# Designing a minibinder against Protein yippee-like

Target, Protein yippee-like: DYSWDYGRAPPCLMTRSKTFQAYLPSCHRTYSCIHCRAHLANHDELISKSFQGSQGRAYLFNSVVNVGCGPAEERVLLTGLHAVADIYCENCKTTLGWKYEHAFESSQKYKEGKYIIELAHMIKDNGWD

Starting binder: GKEERKEAIERTLKMMMEIVKMLMKEQQRLKENGESEDSERLKAVFDILINLDLISMSLRKLQ

Computed backbone of the complex, before any changes:
Amino acid sequence: DYSWDYGRAPPCLMTRSKTFQAYLPSCHRTYSCIHCRAHLANHDELISKSFQGSQGRAYLFNSVVNVGCGPAEERVLLTGLHAVADIYCENCKTTLGWKYEHAFESSQKYKEGKYIIELAHMIKDNGWD
Amino acid sequence: GKEERKEAIERTLKMMMEIVKMLMKEQQRLKENGESEDSERLKAVFDILINLDLISMSLRKLQ
């Protein structure tokens, strides 16, 4: 069941698609998938938009909806070993960015569970002027 | 060539690792000094560290 009040994407261990998509409240500023318009994130969950990704700007979100995860892979980032997973729109399967699944350095655990979505894959949908 | 590019990228990543070490030490120091999660300094360090992760992943794709 994808109700709008469940705004948290599941861990990459499973995709639970009960009703095909979750909806965010229409009064919230919403980012949606540029291809299929599935809701992806509430602007209130935006942690930072100061990032540069491979396709231009990227945003960091505390939580997302309608987002699936690929397999987590260990990567040695400059800040230490992490497990990261590619993320994609659950509705249309377009690639969105990636998720910090695990940080092996204790000082870096603040990143766990956060989602990087490239702006090129999103549009501003509901609640914007 | 290809080997020169790979070597230059590796040197760049090494230099970035030194910057990361400094920032991770600063992050720890600020937390130990009681800076709130909302402090401008902690937020700046947070943003820089994540950006360095993003840049390093992009640089590795160029190798």

Every structure and binding effect described here is computed, not measured.

## Helix 2 and the target loop around Leu78

The first mutant changes binder aspartate 47 to threonine and aspartate 53 to isoleucine, both in helix 2. Its predicted affinity is far lower than that of the parent, meaning the best design so far, and no reliable complex emerges. In the parent, Asp47 hydrogen bonds to target Ser48, while Asp53 hydrogen bonds to target Thr79 and Tyr100 and forms a salt bridge with Lys111. Isoleucine cannot make these polar interactions, a plausible cause, although the two changes are not separated. Neither is kept.

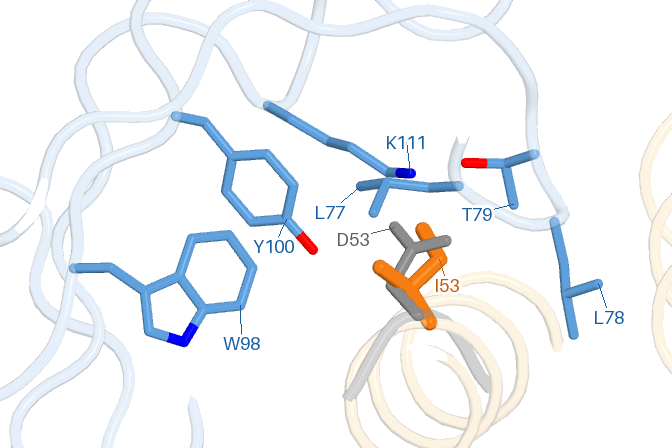
Aspartate 53 to isoleucine, overlaid on the parent's pose, with the old side chain gray, the new one orange, and target residues including Thr79, Tyr100 and Lys111 blue. The close-ups each come from a single predicted structure, whose polar contacts are dashed; the text counts only contacts that most of the models share.

Methionine 17 to lysine, in binder helix 1, is predicted to be a neutral change. Methionine rests against target Leu78. Lysine keeps that contact, presumably through its hydrocarbon stem, and adds a hydrogen bond to the Leu78 backbone. The bond brings no evident benefit, and the parent stays.

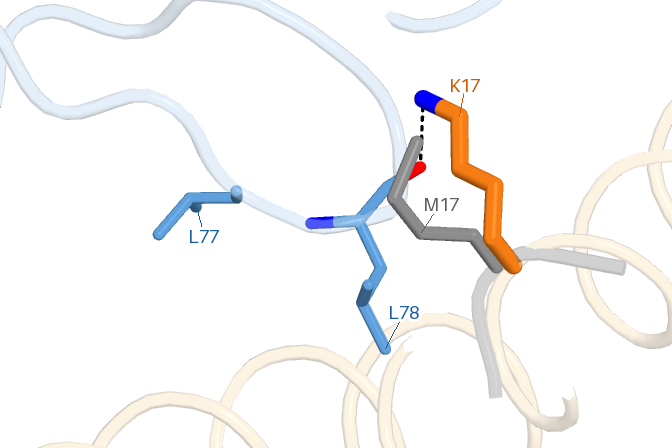
Methionine 17 to lysine, beside target Leu77 and Leu78.

With isoleucine 50 changed to valine and serine 56 to isoleucine, the binder is expected to fall far short of the parent. The parent's Ile50 lies against target Phe51 and its Ser56 against target Leu78, but the mutant cannot be placed with confidence. Valine may leave a gap, or the bulkier isoleucine may crowd Leu78. Both changes are dropped.

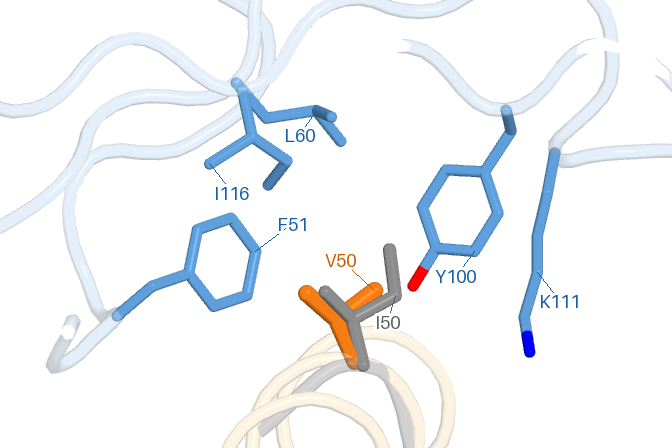
Isoleucine 50 to valine, overlaid on the parent's pose near target Phe51, Leu60 and Tyr100.

The aspartate 47 to leucine mutant shows improved predicted binding. A hydrogen bond to target Ser48 gives way to packing against the same residue. Binder Ile50 gains contact with target Tyr110, while binder Gln27 loses Tyr110 and Met24 eases off target Thr79. The aspartate's bond may not repay the cost of drawing its negative charge out of water. This mutant becomes the parent.

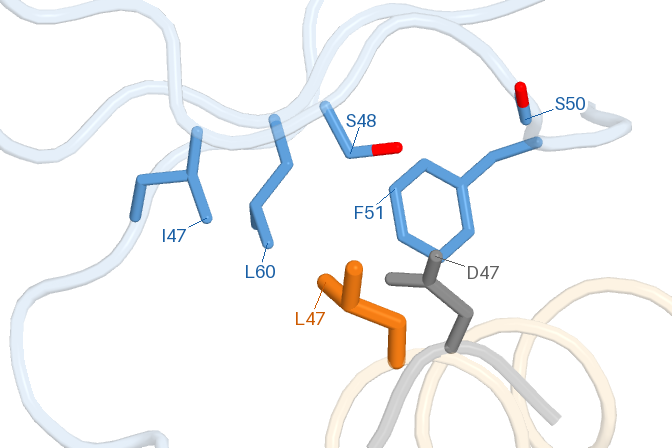
Aspartate 47 to leucine, near target Ile47, Ser48 and Phe51.

Changing methionine 16 to glycine and leucine 47 to lysine gives a predicted affinity similar to the parent's. Gly16 gives up most of methionine's contact with target Leu78, and Lys47 only grazes target Ser48 and Lys49. Binder Ile50 loses target Tyr110, but Leu52 now meets target Leu78 and Asp53 bonds to the backbone of target Thr79, which may compensate. The pair is not carried forward.

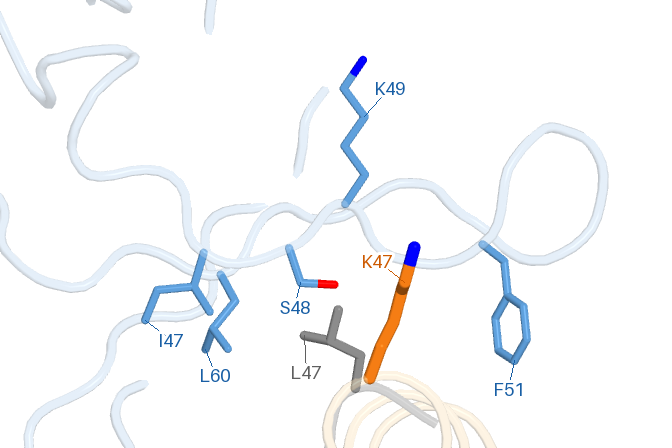
Leucine 47 to lysine, near target Ser48, Lys49 and Phe51.

## The surface around target Trp98

Aspartate 53 to tyrosine with methionine 57 to lysine is a large predicted setback, leaving no dependable bound structure. Tyrosine removes the charge that pairs with target Lys111 and needs much more room. Lysine puts a charge where the parent's Met57 lies against target Leu77 and Trp98. Either could be responsible, and the parent stands.

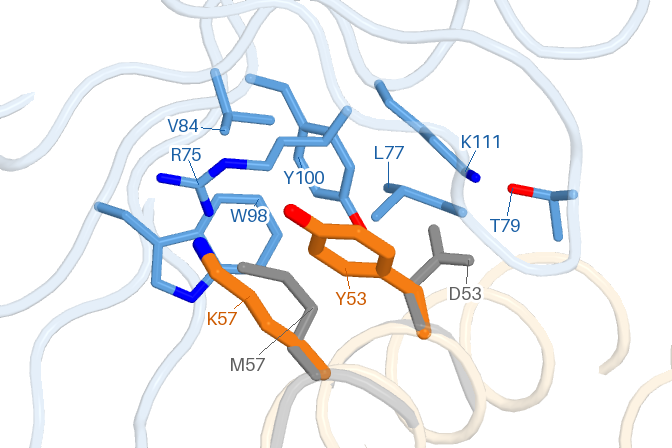
Aspartate 53 to tyrosine and methionine 57 to lysine, overlaid on the parent's pose near target Leu77, Trp98 and Lys111.

As long as it carries leucine 54 to lysine, the binder is expected to underperform the parent by a wide margin. Binder Leu54 sits among target Phe51, Trp98 and Ile116, whereas the mutant finds no convincing placement. The likely reason is that this nonpolar patch offers little to offset the burial of a charge. Leu54 stays.

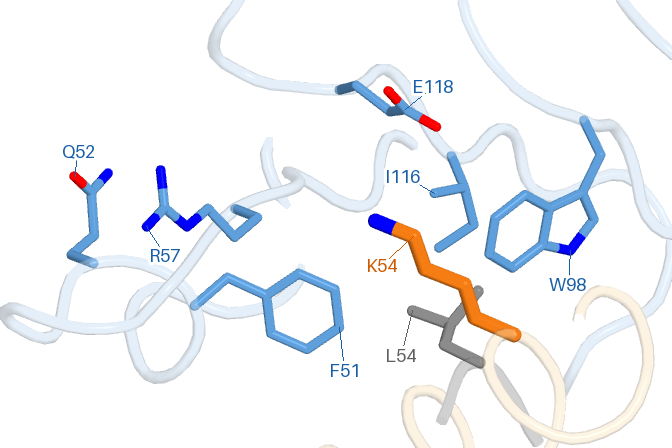
Leucine 54 to lysine, with target Phe51, Trp98 and Ile116.

## Contacts along both binder helices

The glutamine 27 to lysine mutant shows reduced predicted binding and is set aside. In helix 1, Gln27 hydrogen bonds to target Gln108, while lysine bonds to the backbone of target Ser107 instead. A charged donor may suit this spot less well than a neutral amide, though the exchange of bonds alone does not explain the loss.

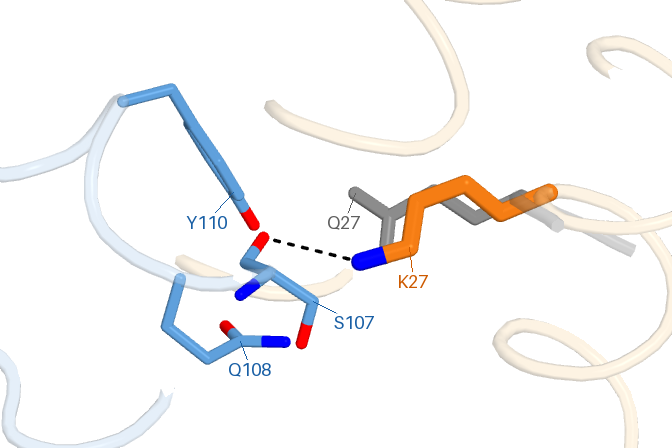
Glutamine 27 to lysine, near target Ser107, Gln108 and Tyr110.

For leucine 47 to isoleucine, computed affinity is similar to the parent's. Both side chains lean on target Ser48, so the site appears indifferent to where a residue of this size branches. The binder keeps Leu47.

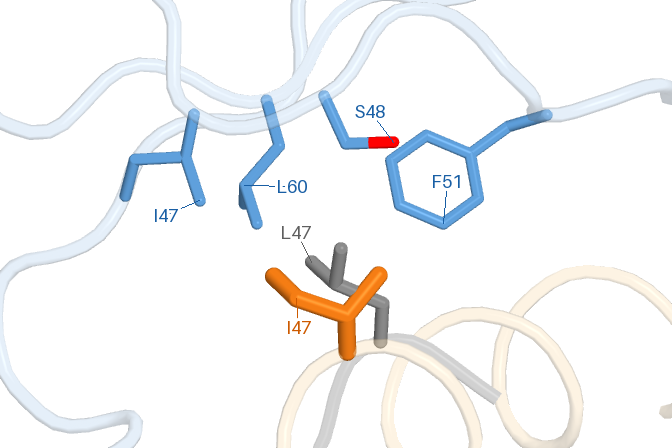
Leucine 47 to isoleucine, near target Ile47, Ser48 and Phe51.

Methionine 17 to tryptophan amounts to a neutral change in the prediction. The ring contacts target Leu78 as methionine does. Elsewhere, binder Met24 picks up target Thr79 and Ile50 picks up target Leu60, while Leu47 leaves target Ser48. Since lysine is also tolerated, position 17 seems to accept quite different side chains. Met17 remains.

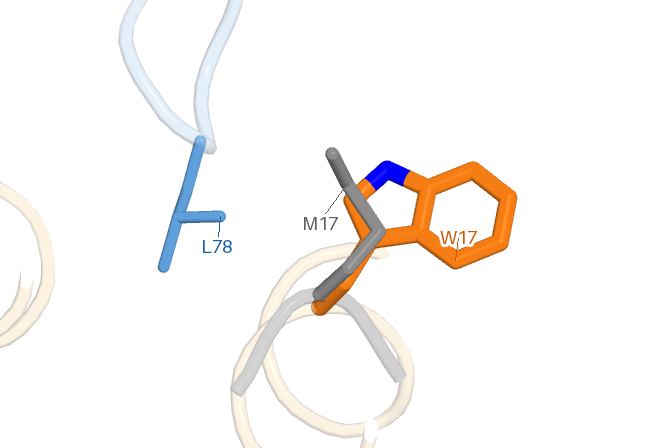
Methionine 17 to tryptophan, beside target Leu78.

With aspartate 53 changed to asparagine and leucine 54 to lysine, the binder is expected to trail far behind the parent, and it has no trustworthy pose. Asparagine cannot form the salt bridge with target Lys111. However, lysine in place of Leu54, against target Phe51 and Trp98, already causes a large predicted loss alone, so asparagine's own effect is unknown. Neither is adopted.

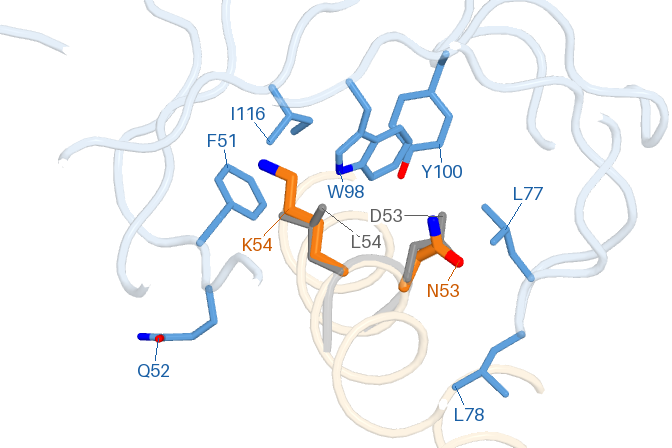
Aspartate 53 to asparagine and leucine 54 to lysine, overlaid on the parent's pose near target Phe51, Trp98 and Tyr100.

The valine 20 to serine mutant shows reduced predicted binding. Val20, in helix 1, touches target Leu78 and Thr79, while serine reaches only Leu78. Other contacts rearrange: binder Ile50, for example, trades target Phe51 and Tyr100 for Leu60. The smaller, polar serine probably covers the target loop less well, and valine is retained.

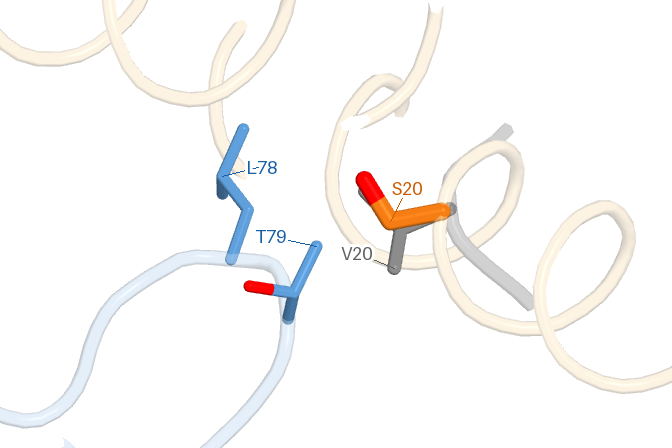
Valine 20 to serine, beside target Leu78 and Thr79.

Phenylalanine 46 to arginine gives higher predicted affinity, and this mutant becomes the parent. Both residues lie against target Tyr110 from binder helix 2. Arginine can pair its positive charge with an aromatic ring and tolerates water better, which may help, but no new contact accounts for the gain. Binder Gln27 also loses its hydrogen bond to target Gln108, so that bond appears dispensable.

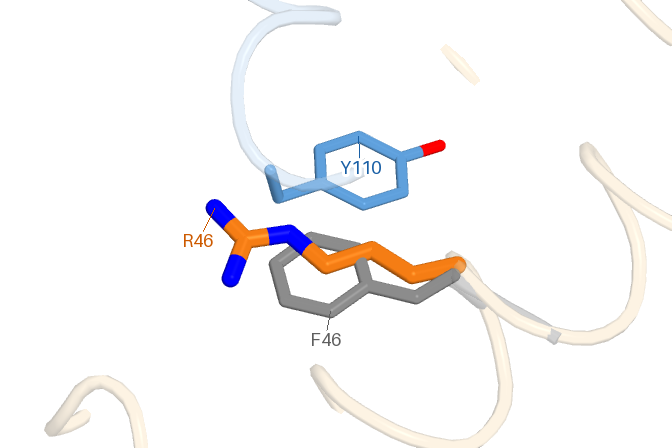
Phenylalanine 46 to arginine, beside target Tyr110.

## Around target Ile116 and Leu78

Leucine 54 to valine is computed to be a neutral change and is not kept. Valine holds on to target Ile116 but no longer reaches Phe51 or Trp98. Set beside the lysine mutant, this suggests that nonpolar character matters more here than length.

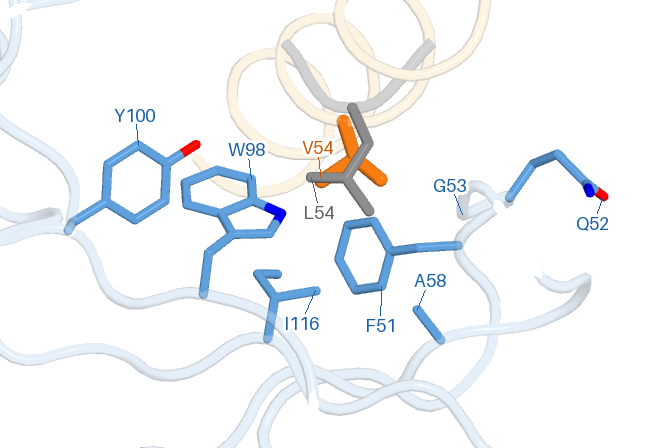
Leucine 54 to valine, with target Phe51, Trp98 and Ile116.

With methionine 16 changed to leucine and serine 56 to glycine, the binder is expected to outbind the parent. Leu16 preserves the contact with target Leu78, while Gly56 only brushes that residue where serine presses against it. Binder Asp53 gains a hydrogen bond to the backbone of target Thr79, so the loop may be settling more closely. Neither change can be credited alone, and both pass into the new parent.

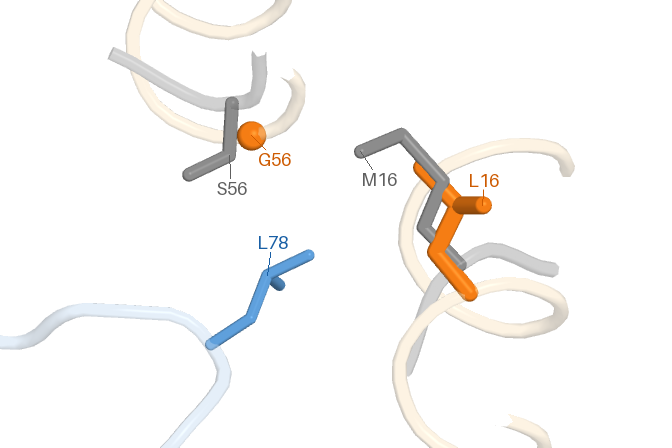
Methionine 16 to leucine and serine 56 to glycine, beside target Leu78.

The mutant combining methionine 24 to leucine and leucine 54 to valine shows essentially unchanged predicted binding. Either residue at binder position 24 merely skims the target near Gln108. Val54 loses target Trp98 but keeps Phe51 and Ile116, while binder Ile50 and Asp53 add packing against target Leu60 and Tyr100, respectively. These shifts may balance, and the parent stays.

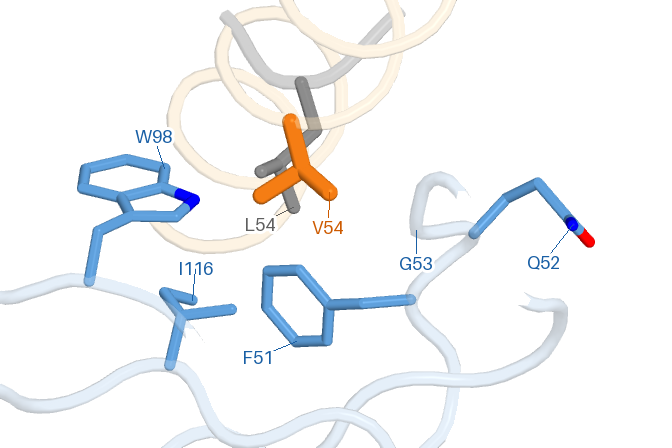
Leucine 54 to valine, near target Phe51, Trp98 and Ile116.

For leucine 52 to arginine with glycine 56 to leucine, predicted affinity is far lower than the parent's, and no credible complex results. Both original residues make only glancing contact with target Leu78. Leucine at 56 may crowd it, as isoleucine may do in the earlier mutant, but the new charge at 52 could also be responsible. Both changes are discarded.

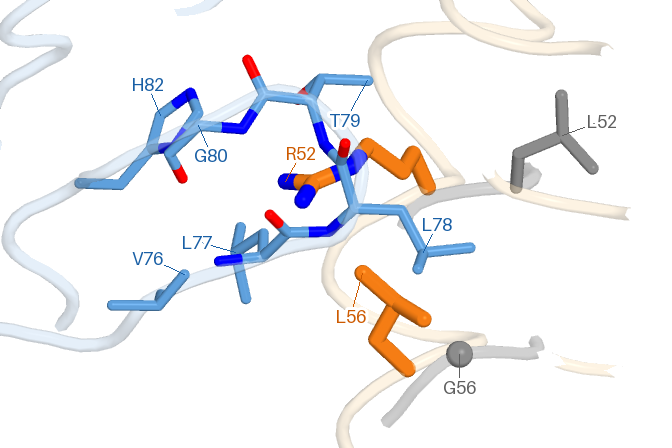
Glycine 56 to leucine and leucine 52 to arginine, overlaid on the parent's pose near target Leu77, Leu78 and Thr79.

## The whole interface

The best design overall: GKEERKEAIERTLKMLMEIVKMLMKEQQRLKENGESEDSERLKAVRLILINLDLIGMSLRKLQ

It carries methionine 16 to leucine, phenylalanine 46 to arginine, aspartate 47 to leucine and serine 56 to glycine. Its predicted binding is far better than the starting binder's, and its interface is modelled with confidence.

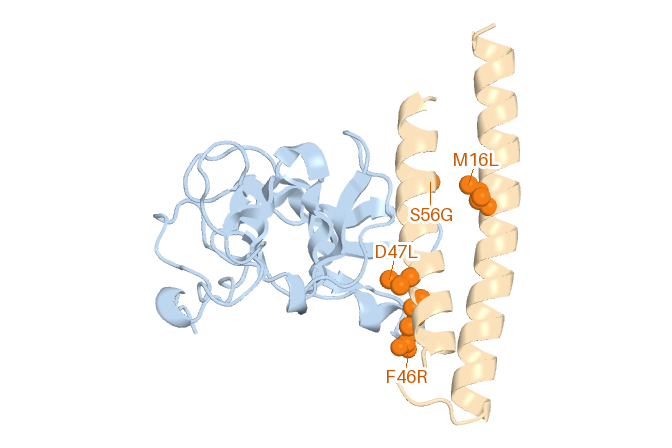
The final complex, with the target pale blue, the binder pale orange, and side chains that differ from the start as orange spheres.

The predictions favor a binder helix 2 that surrounds Asp53 with nonpolar side chains. Asp53 bonds to target Thr79, Tyr100 and Lys111, and every mutant replacing it fares much worse, although none changes it alone. Binder Ile50, Leu54 and Met57 cover the surface around target Phe51, Trp98 and Leu77, with valine also acceptable at 54. Binder Asn51 and Arg60 bond to the target backbone at Ser50 and Val76, but are untested.

Around target Leu78, the predictions favor valine at binder position 20 and leucine at 16 paired with glycine at 56, while position 17 is permissive. They prefer arginine to phenylalanine at binder position 46, and leucine or isoleucine to aspartate at 47. They argue against lysine at 54 or 27 and serine at 20 and, less certainly, against bulk at 56 or the loss of Asp53.